# Tuning a minibinder against a molybdopterin synthase sulfur carrier subunit

The starting design is a 94-residue minibinder that rests two helices on the molybdopterin synthase sulfur carrier subunit of Micromonas pusilla. All structures and binding outcomes here are computed, not measured.

Target: MPRIKVLYFARAREVTGGLADETHDLPDDECHTDALRLALVAKHPGLESVLRTAVFAVNQEYSDGRVSLSERDEVAVIPPISGG

Starting binder: GNGSVNAVPPEYLKKPLDRAKERVKEGKPKDYRKLAIALIKNAGYGMSPRELLKEMLDVMSKEKAEKVLEILKKNIGKELSEEVIEEIADIIKN

Structure prediction before any mutation:
Amino acid sequence: MPRIKVLYFARAREVTGGLADETHDLPDDECHTDALRLALVAKHPGLESVLRTAVFAVNQEYSDGRVSLSERDEVAVIPPISGG
Amino acid sequence: GNGSVNAVPPEYLKKPLDRAKERVKEGKPKDYRKLAIALIKNAGYGMSPRELLKEMLDVMSKEKAEKVLEILKKNIGKELSEEVIEEIADIIKN
């Protein structure tokens, strides 16, 4: 199972209770950003609303659509700016 | 969202913008949508209009950059929308 390091910023860090990062194991046949979204929400239900409009940065490159992930890839969750 | 807001560091704003610019300069195929996304995120997280223009002039004409800047300004603080991404990407491309 590929190990994906997820980094939480801004609102995403708040809703995970202050976690800076976390490792997620994904199935070999479902190792991509859409599967990661589901795994993140399953573990942190508060991320559901954040991830609806957040952008992933996979290895410091913004993702657009489904992106394949590999062992030890780094995915940063970049939420929209909270309006206050 | 009023007590503490964790900043997004430059390696997750400016650096993805630099990489998105490279995808427009050197990409095969060129990825205009990724650059649009990167511009929207940097504008939303506080990059000034002057700096946004400077970044855009590296990869597009002044006419295109000014059009994109006006769209970025109008959309600061709003949710990322597919329509805005496509509008910006089309301007950069065409």

From helix 1, binder Tyr12 lies across target Leu7, Phe9, Ala76 and Ile78. From helix 2, binder Ile37, Ala38 and Lys41 surround target Tyr62. Binder Arg23 and Lys34 form salt bridges with target Glu61, and binder Arg33 with target Asp64.

Every swap is in the binder, and each variant is compared with the parent sequence, the best design so far.

## Helix 1 and the target surface beneath it

What happens with Val8→Ala, Glu11→Ser and Tyr12→Lys?

Prediction: Affinity is far lower, and the model cannot place the binder reliably. Positions 8 and 11 only graze the target in the parent sequence, so the likeliest cause is trading Tyr12's ring for a charge over a hydrophobic patch.

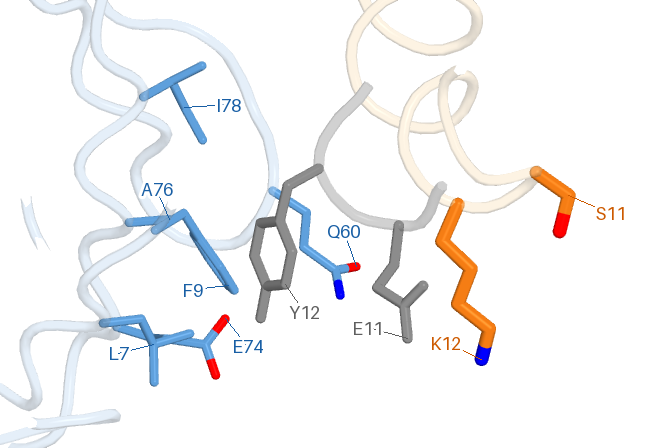
Tyr12→Lys and Glu11→Ser, overlaid on the earlier pose near target Phe9, Gln60 and Ile78, with old side chains gray, new ones orange and target residues blue. Dashes in these pictures mark polar contacts in a single prediction; the discussion ignores those that don't recur across predictions.

How does Pro16→Leu fare?

Prediction: Affinity is higher, and this becomes the parent sequence. Leucine keeps proline's contacts with target Gln60 and Tyr62 and adds Ala57 and Glu61. The fuller packing apparently outweighs hydrogen bonds lost by binder Tyr12 and Lys15.

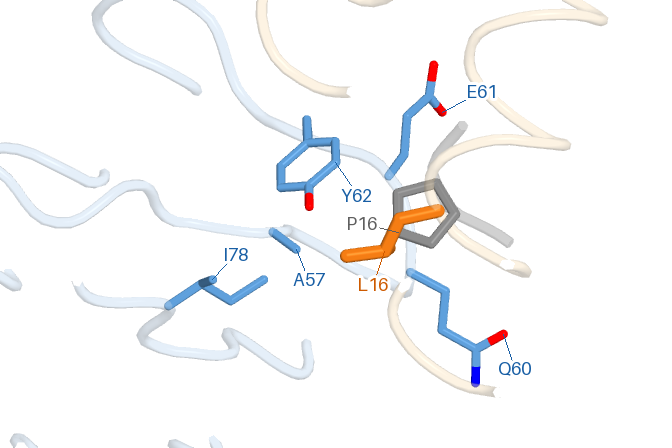
Pro16→Leu beside target Ala57, Gln60, Glu61 and Tyr62.

What about Tyr12→Phe, Arg19→His and Ala38→Arg?

Prediction: This variant has lower affinity. Phe12 loses target Gln60, His19 trades a salt bridge with target Glu61 for a hydrogen bond, and Arg38 gains a bridge there. The pose shifts and binder Arg23 and Arg33 lose their salt bridges, so the new charge pair may come at their expense.

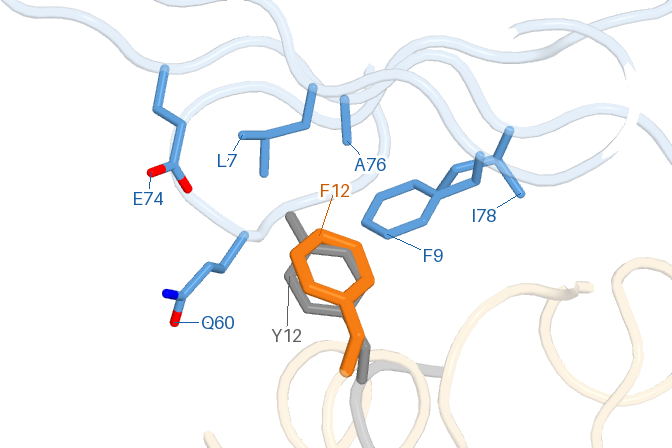
Tyr12→Phe near target Phe9, Gln60 and Ala76.

## Around target Val55 and Tyr62

Does Leu80→Ile make a difference?

Prediction: Affinity is essentially unchanged, so leucine stays. This loop residue exchanges a glancing contact with target Val55 for one with Thr53.

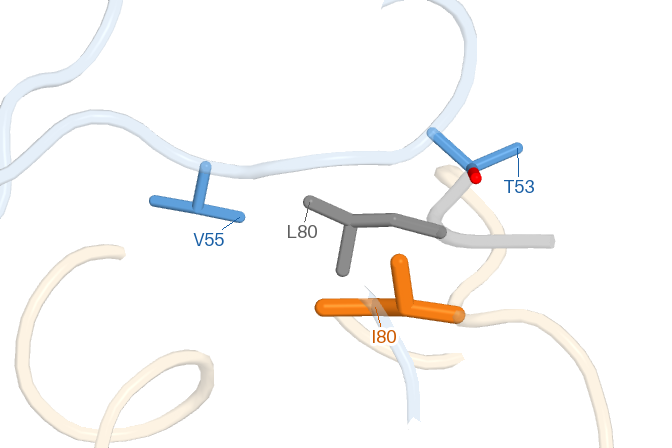
Leu80→Ile near target Thr53 and Val55.

What do Val5→Glu, Ala20→Met and Lys41→Ile do together?

Prediction: Affinity rises, and all three swaps are carried forward. Positions 5 and 20 previously have no lasting contact. Now Glu5 makes a backbone hydrogen bond to target Arg13, and Met20 reaches target Glu61 and Tyr62. Ile41 gives up lysine's hydrogen bond to the backbone of target Ile78 but nestles against Val55, Tyr62 and Pro80. More nonpolar cover around the target's tyrosine plausibly helps, though no swap is tested alone.

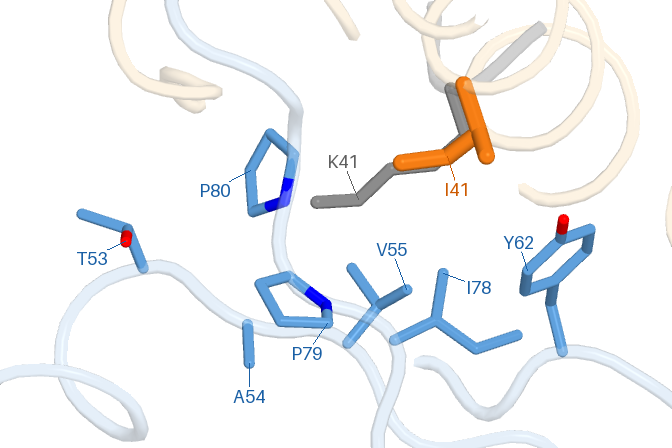
Lys41→Ile among target Val55, Tyr62, Ile78 and Pro80.

How do Ser4→Gln, Glu5→Tyr and Met20→Lys compare?

Prediction: Affinity is much lower. Position 4 stays clear of the target, and Tyr5 loses the bond to target Arg13. Lys20 forms a salt bridge with target Glu61, but both it and binder Lys34 lose contact with target Tyr62. A charge pair may be poor compensation for uncovering that ring.

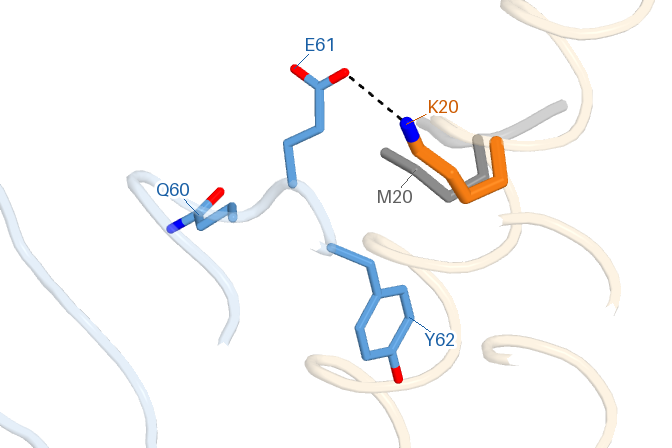
Met20→Lys beside target Gln60, Glu61 and Tyr62.

What follows from Glu5→Asp, Lys15→Phe and Ile37→Thr?

Prediction: Affinity holds about level, and the parent sequence stands. Asp5 drops the bond to target Arg13, while Phe15 still meets target Gln60 and Thr37 still meets target Tyr62. Those two contacts seem to tolerate different side chains.

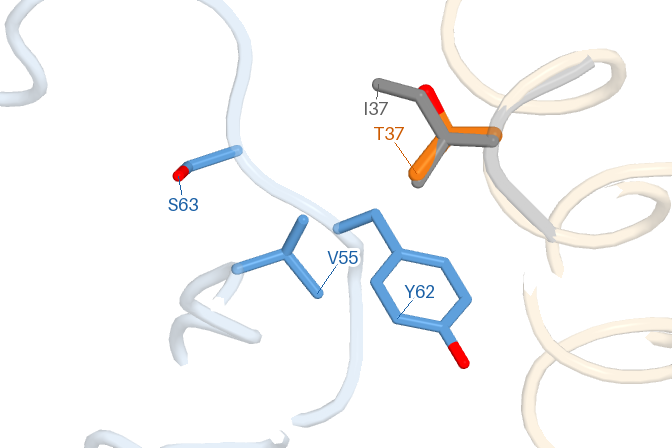
Ile37→Thr near target Val55, Tyr62 and Ser63.

## The approach to helix 1

What is the effect of Pro9→Leu?

Prediction: Affinity is about the same, and proline is retained. Either residue rests against target Phe9. Binder Tyr12 and Leu13 gain contacts while Asn6 and Val8 lose some, perhaps an even trade.

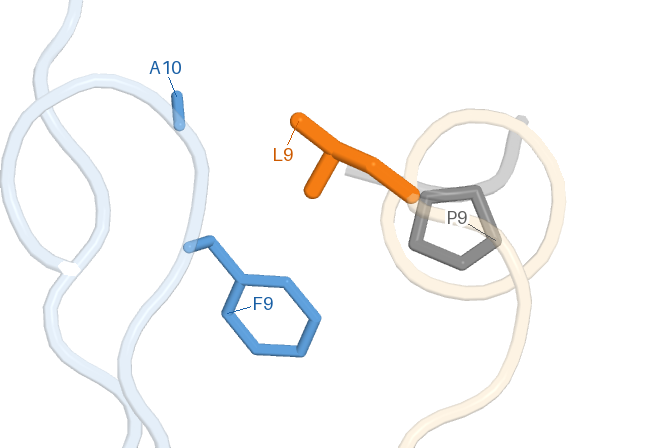
Pro9→Leu beside target Phe9 and Ala10.

And Pro10→Arg?

Prediction: There is no real change in affinity, and the swap is set aside. Neither side chain engages the target.

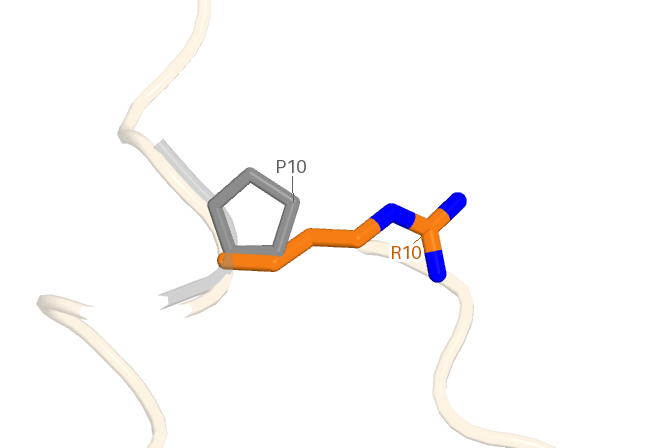
Pro10→Arg, with no target residue close enough to draw.

## Helix 2 and the binder's loops

Where do Ser4→Ala, Arg19→Gln and Ile41→Trp lead?

Prediction: Affinity falls sharply, with no dependable docked structure. In the parent sequence, position 4 is free, Arg19 hydrogen-bonds to target Gln60, and Ile41 fits among target Val55, Tyr62 and Pro80. Tryptophan may be too bulky there, though losing the arginine could also matter.

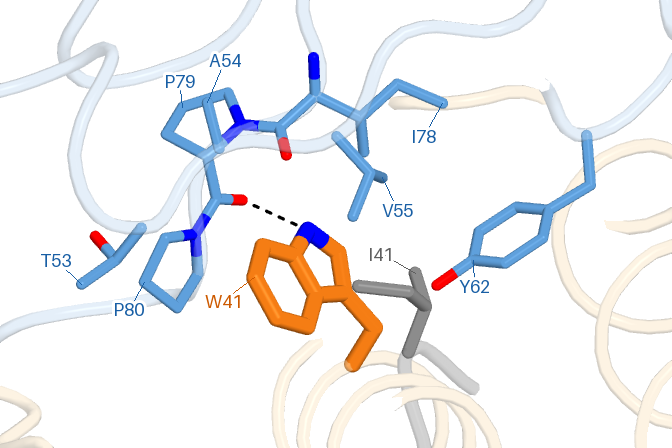
Ile41→Trp among target Val55, Tyr62 and Pro80.

What comes of Glu5→Gln, Ala7→Ser and Leu80→Ile?

Prediction: Higher affinity makes this the parent sequence. Gln5 lets go of target Arg13, Ser7 merely brushes target Ala10, and Ile80 firms up a faint contact with target Pro80. The same isoleucine swap is neutral alone in an earlier parent, and these contacts do not clearly explain the gain.

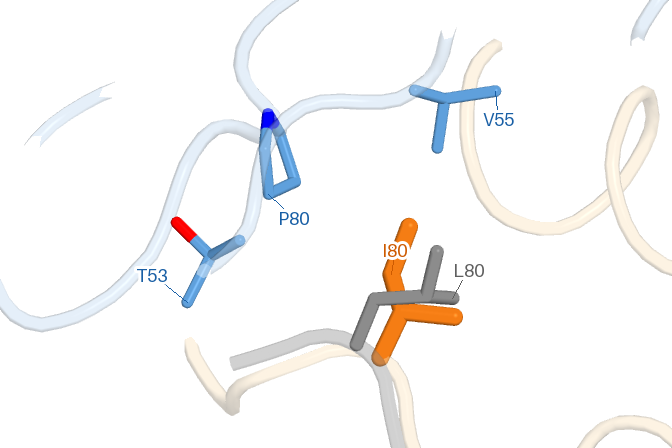
Leu80→Ile near target Thr53, Val55 and Pro80.

How does the binder respond to Arg33→Ala?

Prediction: Affinity is far lower. Arginine lies against target Asp64 and forms a salt bridge with it, whereas alanine reaches nothing. Binder Ile41 also loses target Tyr62 and Pro80, suggesting that this charge pair helps seat helix 2.

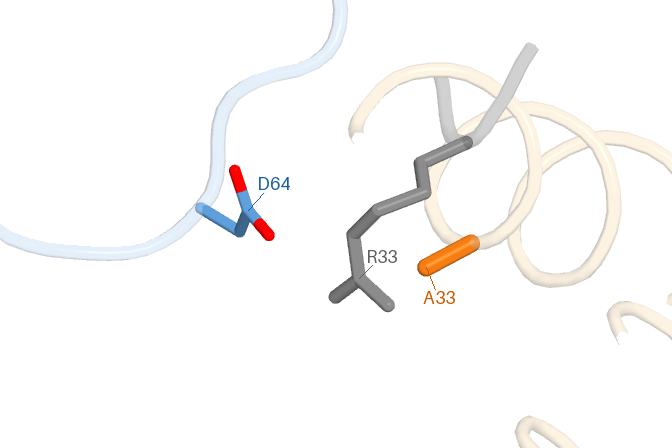
Arg33→Ala opposite target Asp64.

## The patches around target Phe9 and Pro80

What happens with Tyr12→Glu, Lys15→Arg and Arg19→Glu?

Prediction: Affinity goes down. Glu12 keeps target Phe9 but loses Ala76, while Arg15 and Glu19 only skim target Gln60. Binder Val8 and Pro9 also leave target Phe9. Added negative charge probably suits neither this hydrophobic patch nor the neighborhood of target Glu61.

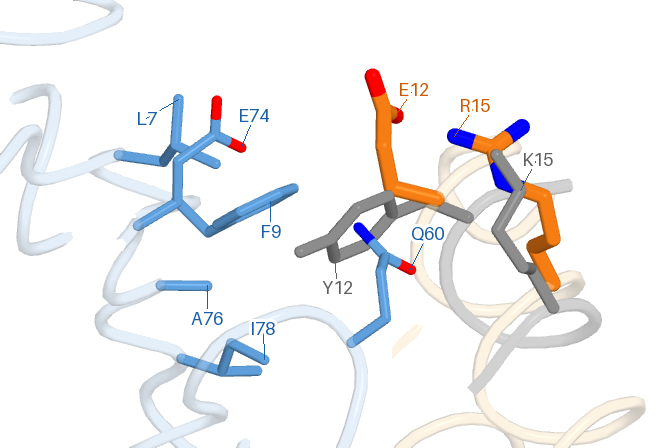
Tyr12→Glu and Lys15→Arg near target Phe9, Gln60 and Ala76.

How do Tyr12→Phe, Leu16→Ala and Tyr45→His fare?

Prediction: The result is lower affinity. Ala16 keeps target Tyr62 but loses Ala57 and Gln60, which Phe12 picks up while leaving target Phe9. His45 preserves tyrosine's hydrogen bond to the backbone of target Pro79, and its packing moves toward target Ser82. Shrinking position 16 is a plausible cause, given leucine's earlier gain.

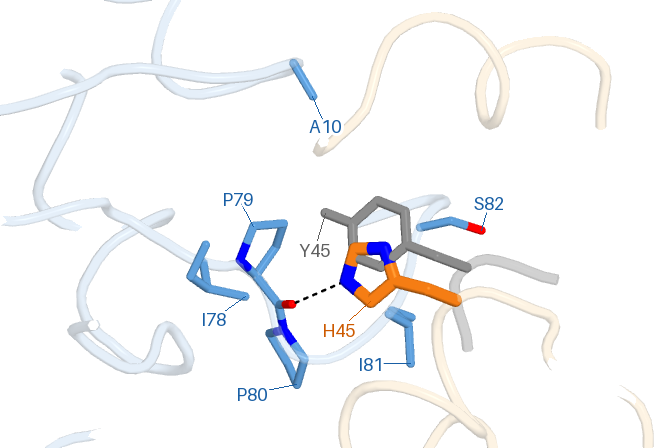
Tyr45→His beside target Pro79, Ile81 and Ser82.

What about Asn6→Tyr, Glu79→Tyr and Ile80→Arg?

Prediction: Affinity is roughly unchanged, so none is kept. Tyr6 turns light contacts into packing around target Ala10, Arg13 and Glu14. Tyr79 moves from target Thr53 to Val55, Pro79 and Pro80. Arg80 leaves target Pro80 and approaches target Arg37, where repulsion may offset the added packing.

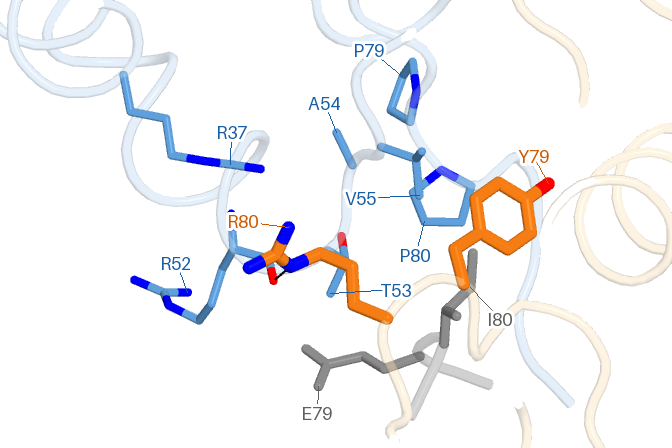
Glu79→Tyr and Ile80→Arg near target Arg37, Thr53, Val55 and Pro80, with the old binder overlaid on the new pose.

What do Asn6→Val, Pro9→Met and Lys78→Ile bring?

Prediction: Affinity is lower. Val6 settles against target Arg13, Met9 keeps target Phe9, and Ile78 loses lysine's slight touch on target Ile81 and Ser82. Binder Lys34 also parts from target Asp64, but no clear cause emerges.

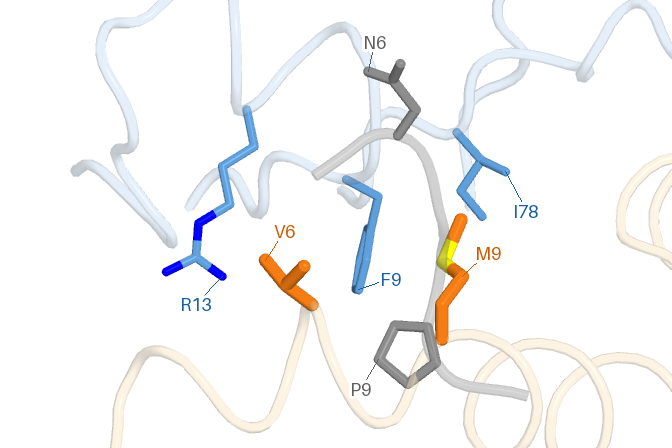
Asn6→Val and Pro9→Met near target Phe9, Arg13 and Ile78, with the old binder overlaid on the new pose.

## What this target wants

The best design carries Val5→Gln, Ala7→Ser, Pro16→Leu, Ala20→Met, Lys41→Ile and Leu80→Ile. Its predicted affinity is far higher than the starting design's, and its interface is modelled with confidence.

Final binder: GNGSQNSVPPEYLKKLLDRMKERVKEGKPKDYRKLAIALIINAGYGMSPRELLKEMLDVMSKEKAEKVLEILKKNIGKEISEEVIEEIADIIKN

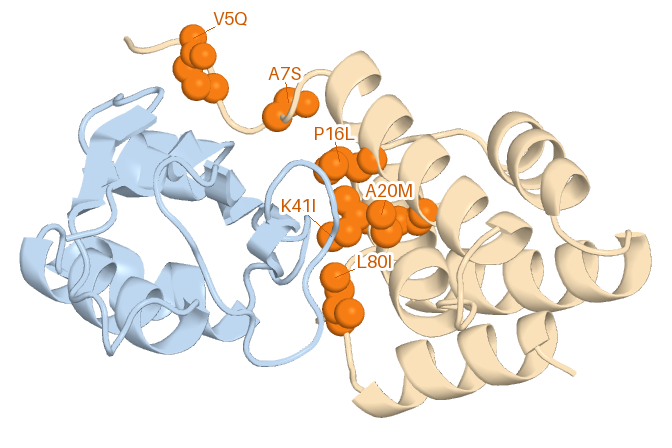
The final complex, with the target pale blue, the binder pale orange and side chains that differ from the start as orange spheres.

The predictions favor medium-sized nonpolar side chains around target Tyr62, supplied by binder Leu16, Met20 and Ile41. They also favor positive charge facing the acidic loop: binder Arg33 at target Asp64, and binder Arg23 and Lys34 at target Glu61. Single swaps directly support Leu16 and Arg33, while the other preferences are inferred.

Binder Tyr12 covers target Phe9 and Ala76, and binder Tyr45 holds the backbone of target Pro79. Both look worth keeping, as does binder Arg19, though each is only ever replaced alongside other residues. Binder position 10 appears more forgiving.

The predictions argue against charge at binder positions 12 and 20, a small residue at 16, a bulky ring at 41, and above all giving up the arginine at 33.